# Mutating a nanobody against a CENP-V/GFA domain-containing protein

The target was a CENP-V/GFA domain-containing protein from unclassified Acidobacteriota.

Target sequence: MTVSKQTRHEGSCLCGCVRFRVEGPVGNMSSCHCTDCRKNSGAAFVTYVEAPKRAFAYVKGADLIQTHRAESGTTRAFCRTCGSTLACYVDSDDLIEIAAATLDTPIDLRPEYHIYVRSKVPWFDIQDGKPQHRTTSSAGS

Starting nanobody (the binder), numbered sequentially along the chain: EVQLVESGGGLVQAGGSLRLSCVASGITISNAYLAWYRQPPGNERDWVATIDGGGTLYADSVKGRFTVSRDNAKNTLYLQMNSLEPEDTATYYCWDFFRNIWGQGTLVTVSS

Predicted complex (target, then binder):
Amino acid sequence: MTVSKQTRHEGSCLCGCVRFRVEGPVGNMSSCHCTDCRKNSGAAFVTYVEAPKRAFAYVKGADLIQTHRAESGTTRAFCRTCGSTLACYVDSDDLIEIAAATLDTPIDLRPEYHIYVRSKVPWFDIQDGKPQHRTTSSAGS
Amino acid sequence: EVQLVESGGGLVQAGGSLRLSCVASGITISNAYLAWYRQPPGNERDWVATIDGGGTLYADSVKGRFTVSRDNAKNTLYLQMNSLEPEDTATYYCWDFFRNIWGQGTLVTVSS
């Protein structure tokens, strides 16, 4: 798993009122094609990086954060003012998935693989040569 | 019902110390991701410190002066504030990250 070289990362929502910080590296950059990610974003897929939950904080605008828990158990945190989804997580896990495109700090990472390609939209073709998993990377292809 | 209740705020001289408490009910703090925030008069709510089962994290402005801790037997989160400055004057809030639940706040006034 490739991790970033930066020792601190900052990011923000569309309106700028919510700002977050990650202390230390982020890594495990991947693109998720699952239906939940597509419906949440309105995009063909969402690209995430991971960090420990303990390294993540909303430094500004935490009182504007709202959450939605999907039937899968995944919680998505978004700015209630502008709608930007910044992160998702499962309660029992010690990792947080950060929407990579919400980072303001430049990162030297590239997506390493695709997950849930069984739910990929038919009008987008993956052409980056990276591994494609039907569900998750641990469940094979 | 989940509740967070802060206490321990008050008036203190610059250079002094205070300890704030956040008593949780309806959740077990030993497996919670909890944070302290503060809102200076007329300003937005700023992050101060975070604690979970694996460690702590601090805003740069308070590092070395403030310490977050918890007492699992009392289901209570603490913020020990030392070397207080007038800029630390704020209402201090306890927040549960995963449940998105705030306490009511406790006011700290640091006089010069």
């Amino acid at each position: 798993m490739t991790v970033s070289k930066q020792t601190r990362h900052e990011g923000s929502c569309l309106c700028g009122c919510v700002r977050f910080r990650v202390e230390g590296p982020v890594g495990n950059m991947s693109s998720c094609h699952c239906t939940d990610c597509r419906k949440n974003s309105g995009a063909a897929f969402v690209t995430y990086v991971e960090a420990p939950k303990r390294a993540f904080a909303y430094v500004k605008g935490a009182d504007l954060i709202q959450t939605h828990r999907a039937e899968s158990g995944t919680t998505r945190a978004f700015c209630r003012t502008c709608g930007s989804t910044l992160a998702c997580y499962v309660d029992s896990d010690d990792l947080i998935e950060i929407a990579a495109a919400t980072l303001d700090t430049p990162i030297d990472l590239r997506p390493e693989y695709h997950i849930y390609v069984r739910s990929k939209v038919p009008w987008f073709d993956i052409q980056d040569g990276k591994p494609q998993h039907r569900t998750t990377s641990s469940a094979g292809s | 019902e989940v509740q967070l209740v802060e206490s321990g705020g008050g008036l203190v001289q610059a250079g002094g110390s205070l300890r704030l408490s956040c008593v949780a009910s309806g959740i077990t703090i030993s497996n919670a991701y909890l944070a302290w925030y503060r809102q200076p008069p007329g300003n937005e709510r700023d992050w101060v410190a975070t604690i979970d089962g694996g460690g702590t994290l601090y805003a740069d402005s308070v590092k070395g002066r403030f310490t977050v801790s918890r007492d699992n037997a009392k289901n209570t989160l603490y913020l020990q504030m030392n070397s207080l400055e007038p800029e630390d004057t704020a209402t201090y809030y306890c927040w549960d990250f995963f449940r998105n639940i705030w306490g009511q706040g406790t006011l700290v006034t640091v006089s010069s």

All structures and changes in binding described here were predicted by computation, not measured.

Step 1. The first mutation was Y33->D in the binder's CDR1. The tyrosine had hydrogen-bonded to the backbone of target K53 and F56 and rested against K53 and R54. The change was predicted to be severely damaging, and no reliable binding pose emerged. Aspartate might seem to suit those basic neighbours, but it probably lacked the reach and broad surface of the ring.

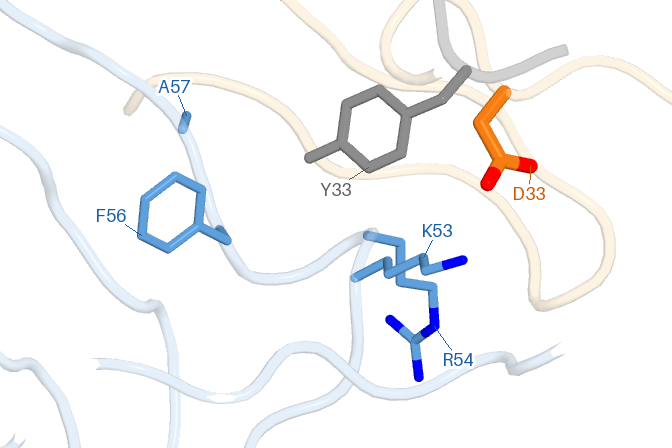
Y33->D beside target K53, R54, F56 and A57, with the old side chain in gray, the new one in orange and target residues in blue. Here and below, any dashes link polar atoms that lie close in one sampled model; only those that persist from model to model count as bonds in the text.

Step 2. G54->L added a side chain to a CDR2 glycine that only grazed target R54. This ranked far worse, and the binder could not be placed with confidence. Leucine may have crowded the site, or the loop may have needed a backbone shape that glycine adopts more easily.

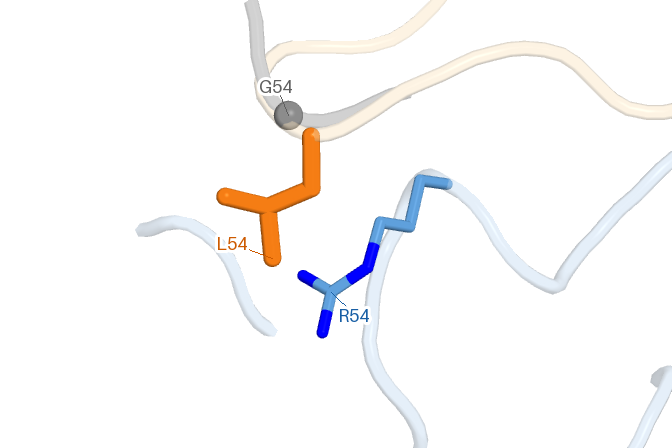
G54->L near target R54, with the variant laid onto the earlier design's pose.

Step 3. The neighbouring glycine, also just brushing target R54, was changed by G55->T. The mutation was predicted to diminish binding. Threonine packed against R54, and framework D46 gained packing with target K60, so the contacts did not explain the decline. A β-branched residue may have strained the loop.

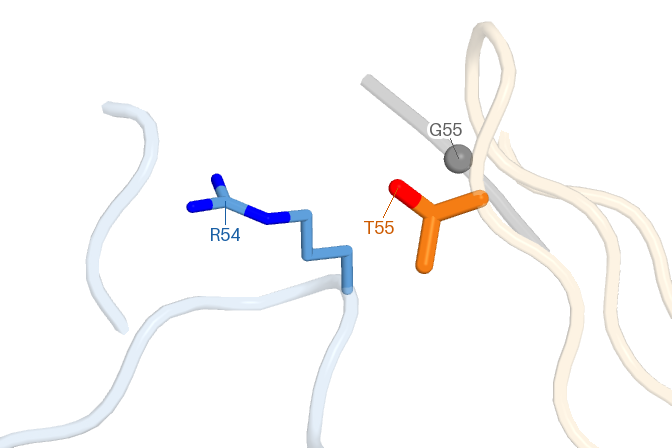
G55->T beside target R54.

Step 4. In CDR3, N100->G removed an asparagine that hydrogen-bonded to the backbone of target I65. The predicted effect was very harmful. Glycine kept no lasting contact with the target, and its flexibility may also have loosened the loop.

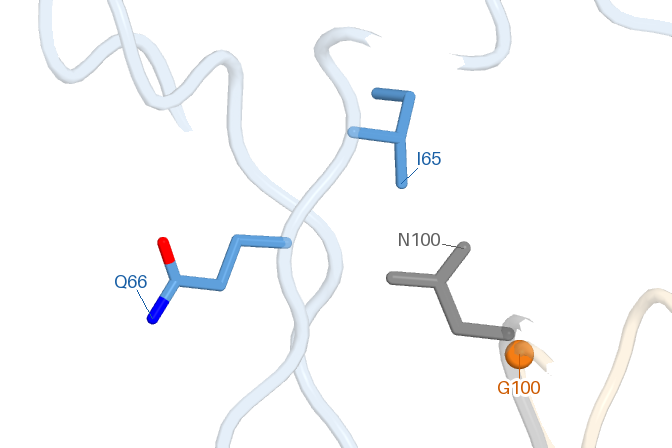
N100->G near target I65 and Q66.

Step 5. D52->N swapped an acid for its amide in CDR2, where the aspartate lay against target R54. The variant ranked much worse and had no dependable pose. Since the two side chains are nearly the same shape, the negative charge was probably what helped so small a residue beside the arginine.

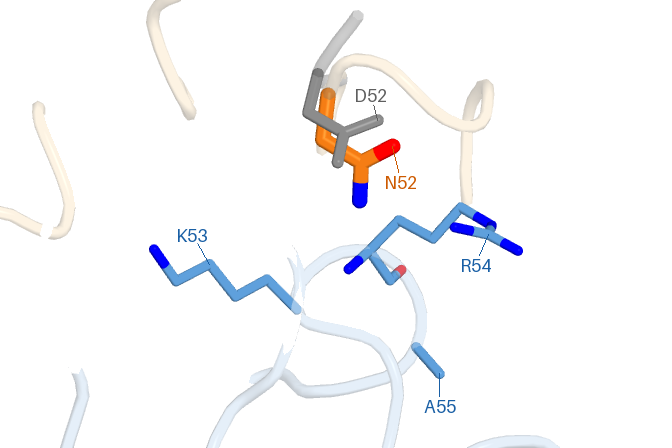
D52->N near target K53, R54 and A55, with the variant laid onto the earlier design's pose.

Step 6. N100->V put a branched, nonpolar side chain in place of the asparagine bonded to the backbone of target I65. It was predicted to boost binding and became the working design. Valine only lightly touched target I65 and T67, so the hydrogen bond appeared dispensable. Those slight contacts hardly explained the gain, though valine may have suited the nearby isoleucine or steadied CDR3.

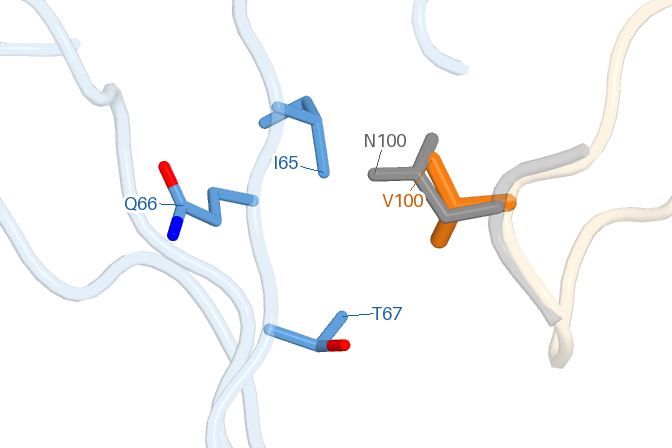
N100->V beside target I65, Q66 and T67.

Step 7. Y33->K replaced the CDR1 ring that sat on target K53 and R54 and bonded to the backbone of K53 and F56. This ranked far below the working design. The binder shifted its pose, leaving the lysine against target M1. Losing the ring while bringing a positive charge toward two basic residues probably disfavoured the original arrangement.

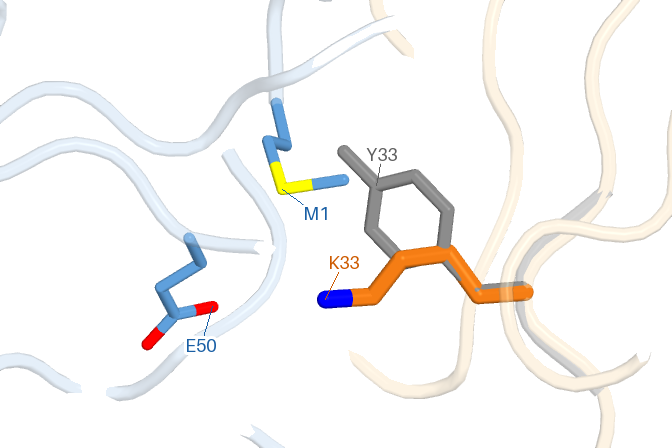
Y33->K with target M1 and E50, with the old binder laid onto the new pose.

Step 8. The same tyrosine, with its contacts to target K53, R54 and F56, was next changed by Y33->W. The mutation was predicted to be advantageous and joined V100 in the working design. Tryptophan kept a hydrogen bond to the K53 backbone and packed on target K53, F56, Y89 and I96. Its larger ring probably covered this mostly hydrophobic patch more fully. Elsewhere, binder D52, W95 and F97 gained contacts with target K53, I65 and Y89, respectively. Binder W47 and Y58 lost hold of target R21, and W47 lost its backbone bond with target V59.

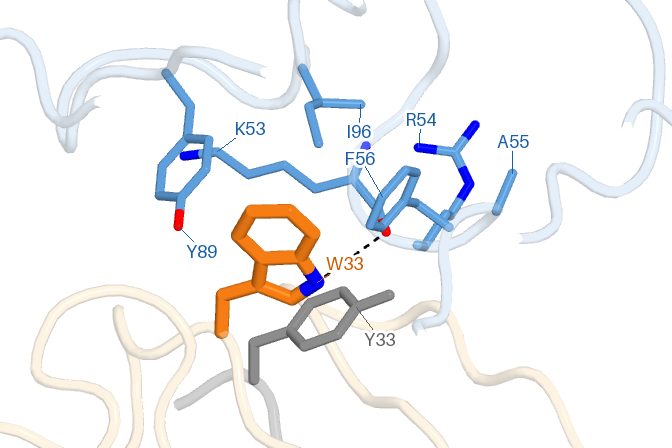
Y33->W among target K53, R54, A55, F56, Y89 and I96.

Step 9. D52->S shortened and neutralised the CDR2 aspartate, which now touched both target K53 and R54. The result ranked worse. Serine retained only R54, and although binder V100 settled against target I65, other CDR3 contacts with I65, T67 and Y89 disappeared. As with asparagine, a small neutral residue seemed a poor partner for the basic pair.

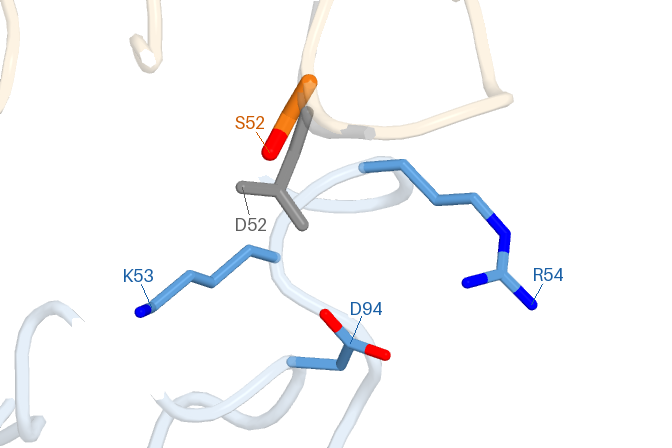
D52->S near target K53, R54 and D94.

Step 10. F98->Y added a hydroxyl to a CDR3 ring that lay against target T75, Y89, V90 and D91, while its backbone bonded to T67. The change was predicted to be harmless but no help, so F98 stayed. Tyrosine hydrogen-bonded to target K53 and packed on K53, Y89 and D91. Other gains, including a salt bridge from binder D52 to target R54, came with lost packing on target V59, A62 and I65. These changes may have cancelled out.

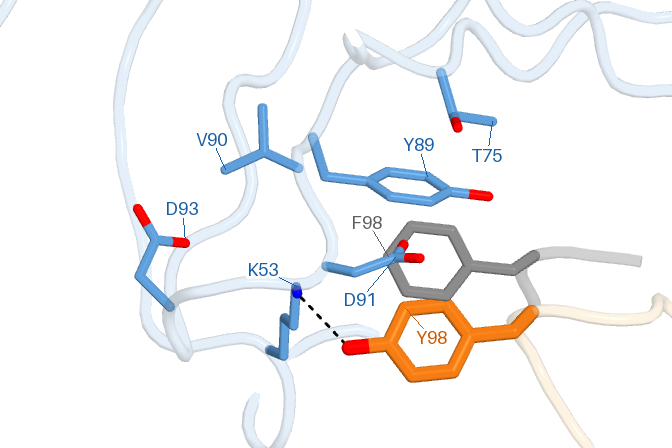
F98->Y among target K53, T75, Y89, V90, D91 and D93.

Step 11. D52->Y exchanged the aspartate lying on target K53 and R54 for a large aromatic residue. This ranked better and was carried forward with W33 and V100. Tyrosine kept both contacts and reached a target loop, packing on D94 and hydrogen-bonding to it and to the backbone of D93. CDR3 lost some contacts with target I65, T67 and Y89. A ring against the long lysine and arginine side chains apparently more than made up for the missing charge.

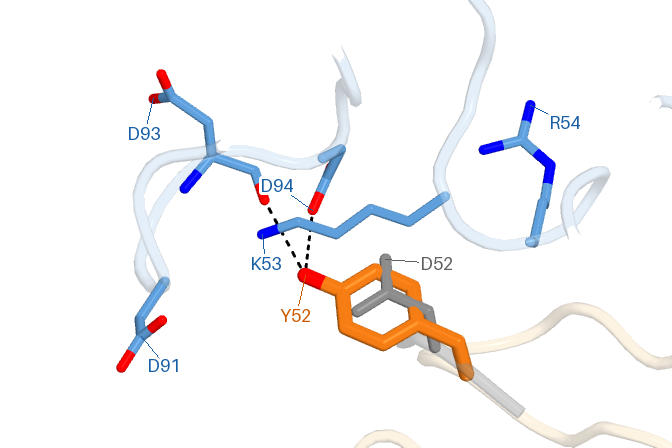
D52->Y beside target K53, R54, D91, D93 and D94.

Step 12. L57->W enlarged a CDR2 leucine that rested on target E23 and A55. The mutation was predicted to diminish binding sharply. Tryptophan spread over target R21, V22, E23, A55, F56 and A57 and hydrogen-bonded to E23, while binder Y52 lost its bond to target D94. The bulky ring may have pushed CDR2 out of its preferred seat, a reminder that more contacts need not mean a better fit.

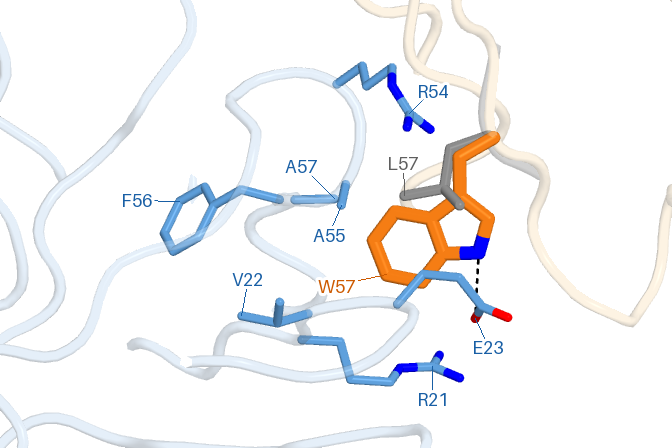
L57->W among target R21, V22, E23, R54, A55, F56 and A57.

Step 13. V100->D placed a charge where the CDR3 valine skimmed target I65 and T67. It was predicted to be highly damaging, and the modelling gave no trustworthy pose. A carboxylate is costly to pull out of water, and these neighbours probably offered little in return.

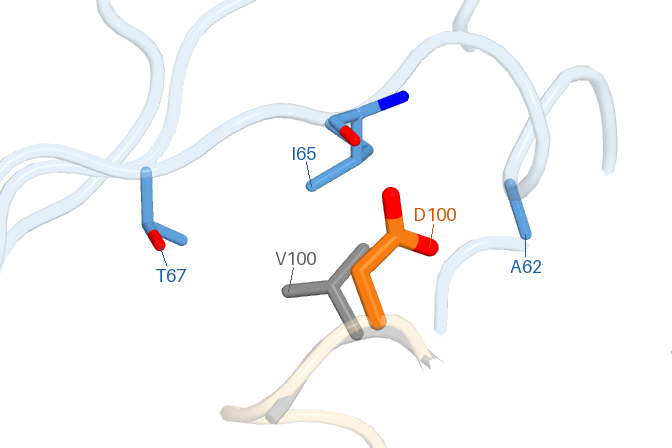
V100->D near target A62, I65 and T67, with the variant laid onto the earlier design's pose.

Step 14. Y52->F removed the hydroxyl from the ring that lay on target K53, R54 and D94 and hydrogen-bonded to D93 and D94. The ranking was essentially unchanged, and Y52 was kept. Phenylalanine packed on K53 and R54 with neither hydrogen bond. This suggested that the ring itself supplied most of the benefit in step 11.

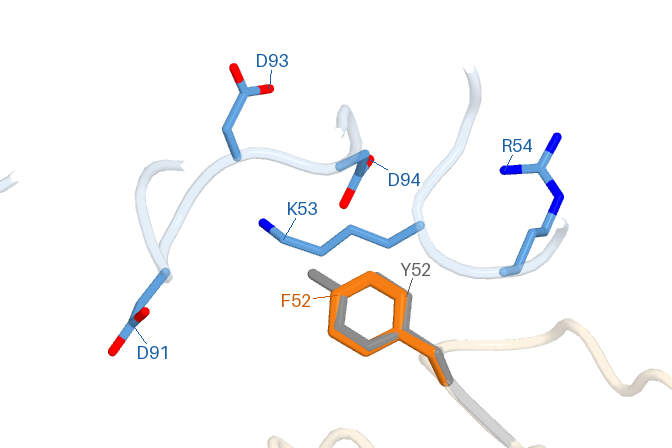
Y52->F beside target K53, R54, D91, D93 and D94.

Step 15. Y52->W put a larger ring in place of the tyrosine spanning target K53, R54, D93 and D94. It was predicted to be tolerated, with no clear gain, so the working design stood. Tryptophan packed on K53 and R54 and hydrogen-bonded to D94. The similar showing of all three aromatics pointed to their shared packing on the basic pair.

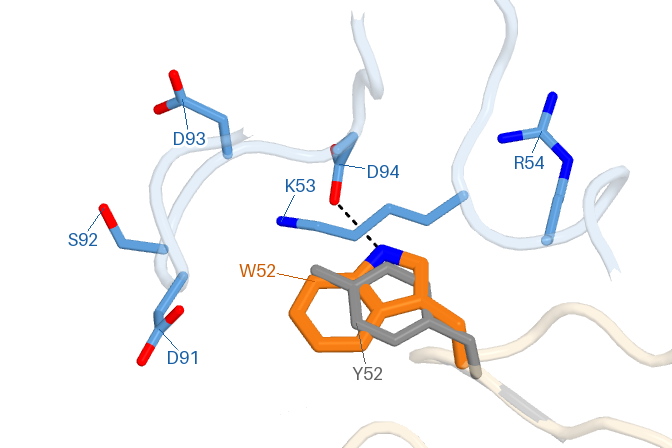
Y52->W beside target K53, R54, D91, S92, D93 and D94.

Step 16. F98->L made an aliphatic residue of the CDR3 ring, which by then touched target K53, Y89 and D91. The variant ranked worse. Leucine reached only D91. Given that tyrosine had been tolerated, this position probably needed the length and flat face of an aromatic ring to meet Y89 and K53.

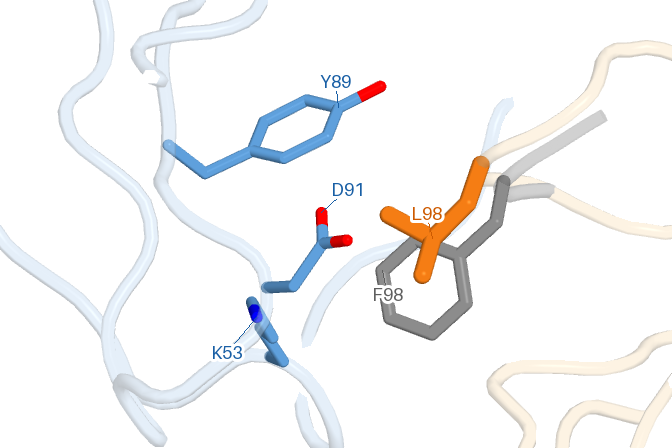
F98->L near target K53, Y89 and D91.

Step 17. V100->S introduced a small polar residue at the valine's light contact with target I65 and T67. The change was predicted to be strongly harmful, and the pose became uncertain. As with glycine and aspartate, the penalty was out of proportion to the contacts at stake, hinting that this position helped shape CDR3.

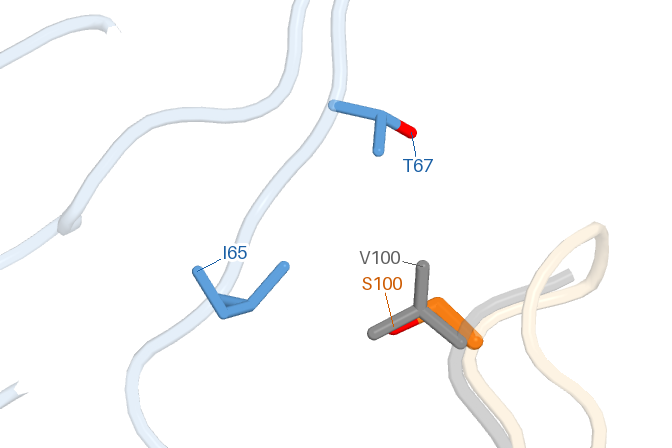
V100->S near target I65 and T67, with the variant laid onto the earlier design's pose.

The best design overall was the one reached in step 11, carrying Y33->W, D52->Y and N100->V. It ranked far better than the starting nanobody, and its interface was predicted with confidence.

Final sequence: EVQLVESGGGLVQAGGSLRLSCVASGITISNAWLAWYRQPPGNERDWVATIYGGGTLYADSVKGRFTVSRDNAKNTLYLQMNSLEPEDTATYYCWDFFRVIWGQGTLVTVSS

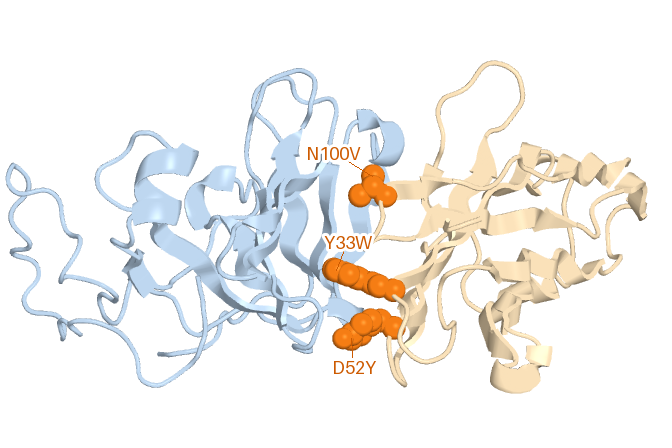
The whole final complex, with the target in pale blue, the binder in pale orange and side chains that differ from the start as orange spheres.

The predictions favoured aromatic side chains around target K53 and its neighbours. At binder position 33, tryptophan did best, covering target K53, F56 and Y89. Position 52 was served about equally by tyrosine, phenylalanine or tryptophan against target K53 and R54, and position 98 by phenylalanine or tyrosine against K53, Y89 and D91. At position 100, near target I65 and T67, compact, nonpolar valine was preferred despite making little contact.

The rest of the modelled interface came from residues that were never mutated, so their preferences remained untested. Binder Y37, W47, W95, F97 and W102 lay along target residues F56 to V59, A62 and D63, while binder D46 and D60 formed salt bridges with target K60 and R8, respectively.

The predictions argued against either charge at binder position 33, small neutral residues at 52, leucine at 98, and glycine, serine or aspartate at 100. In CDR2 they favoured keeping G54, G55 and L57 over the bulkier replacements tried. Overall, they favoured well-placed rings and a nonpolar residue at 100 over extra hydrogen bonds or added bulk alone.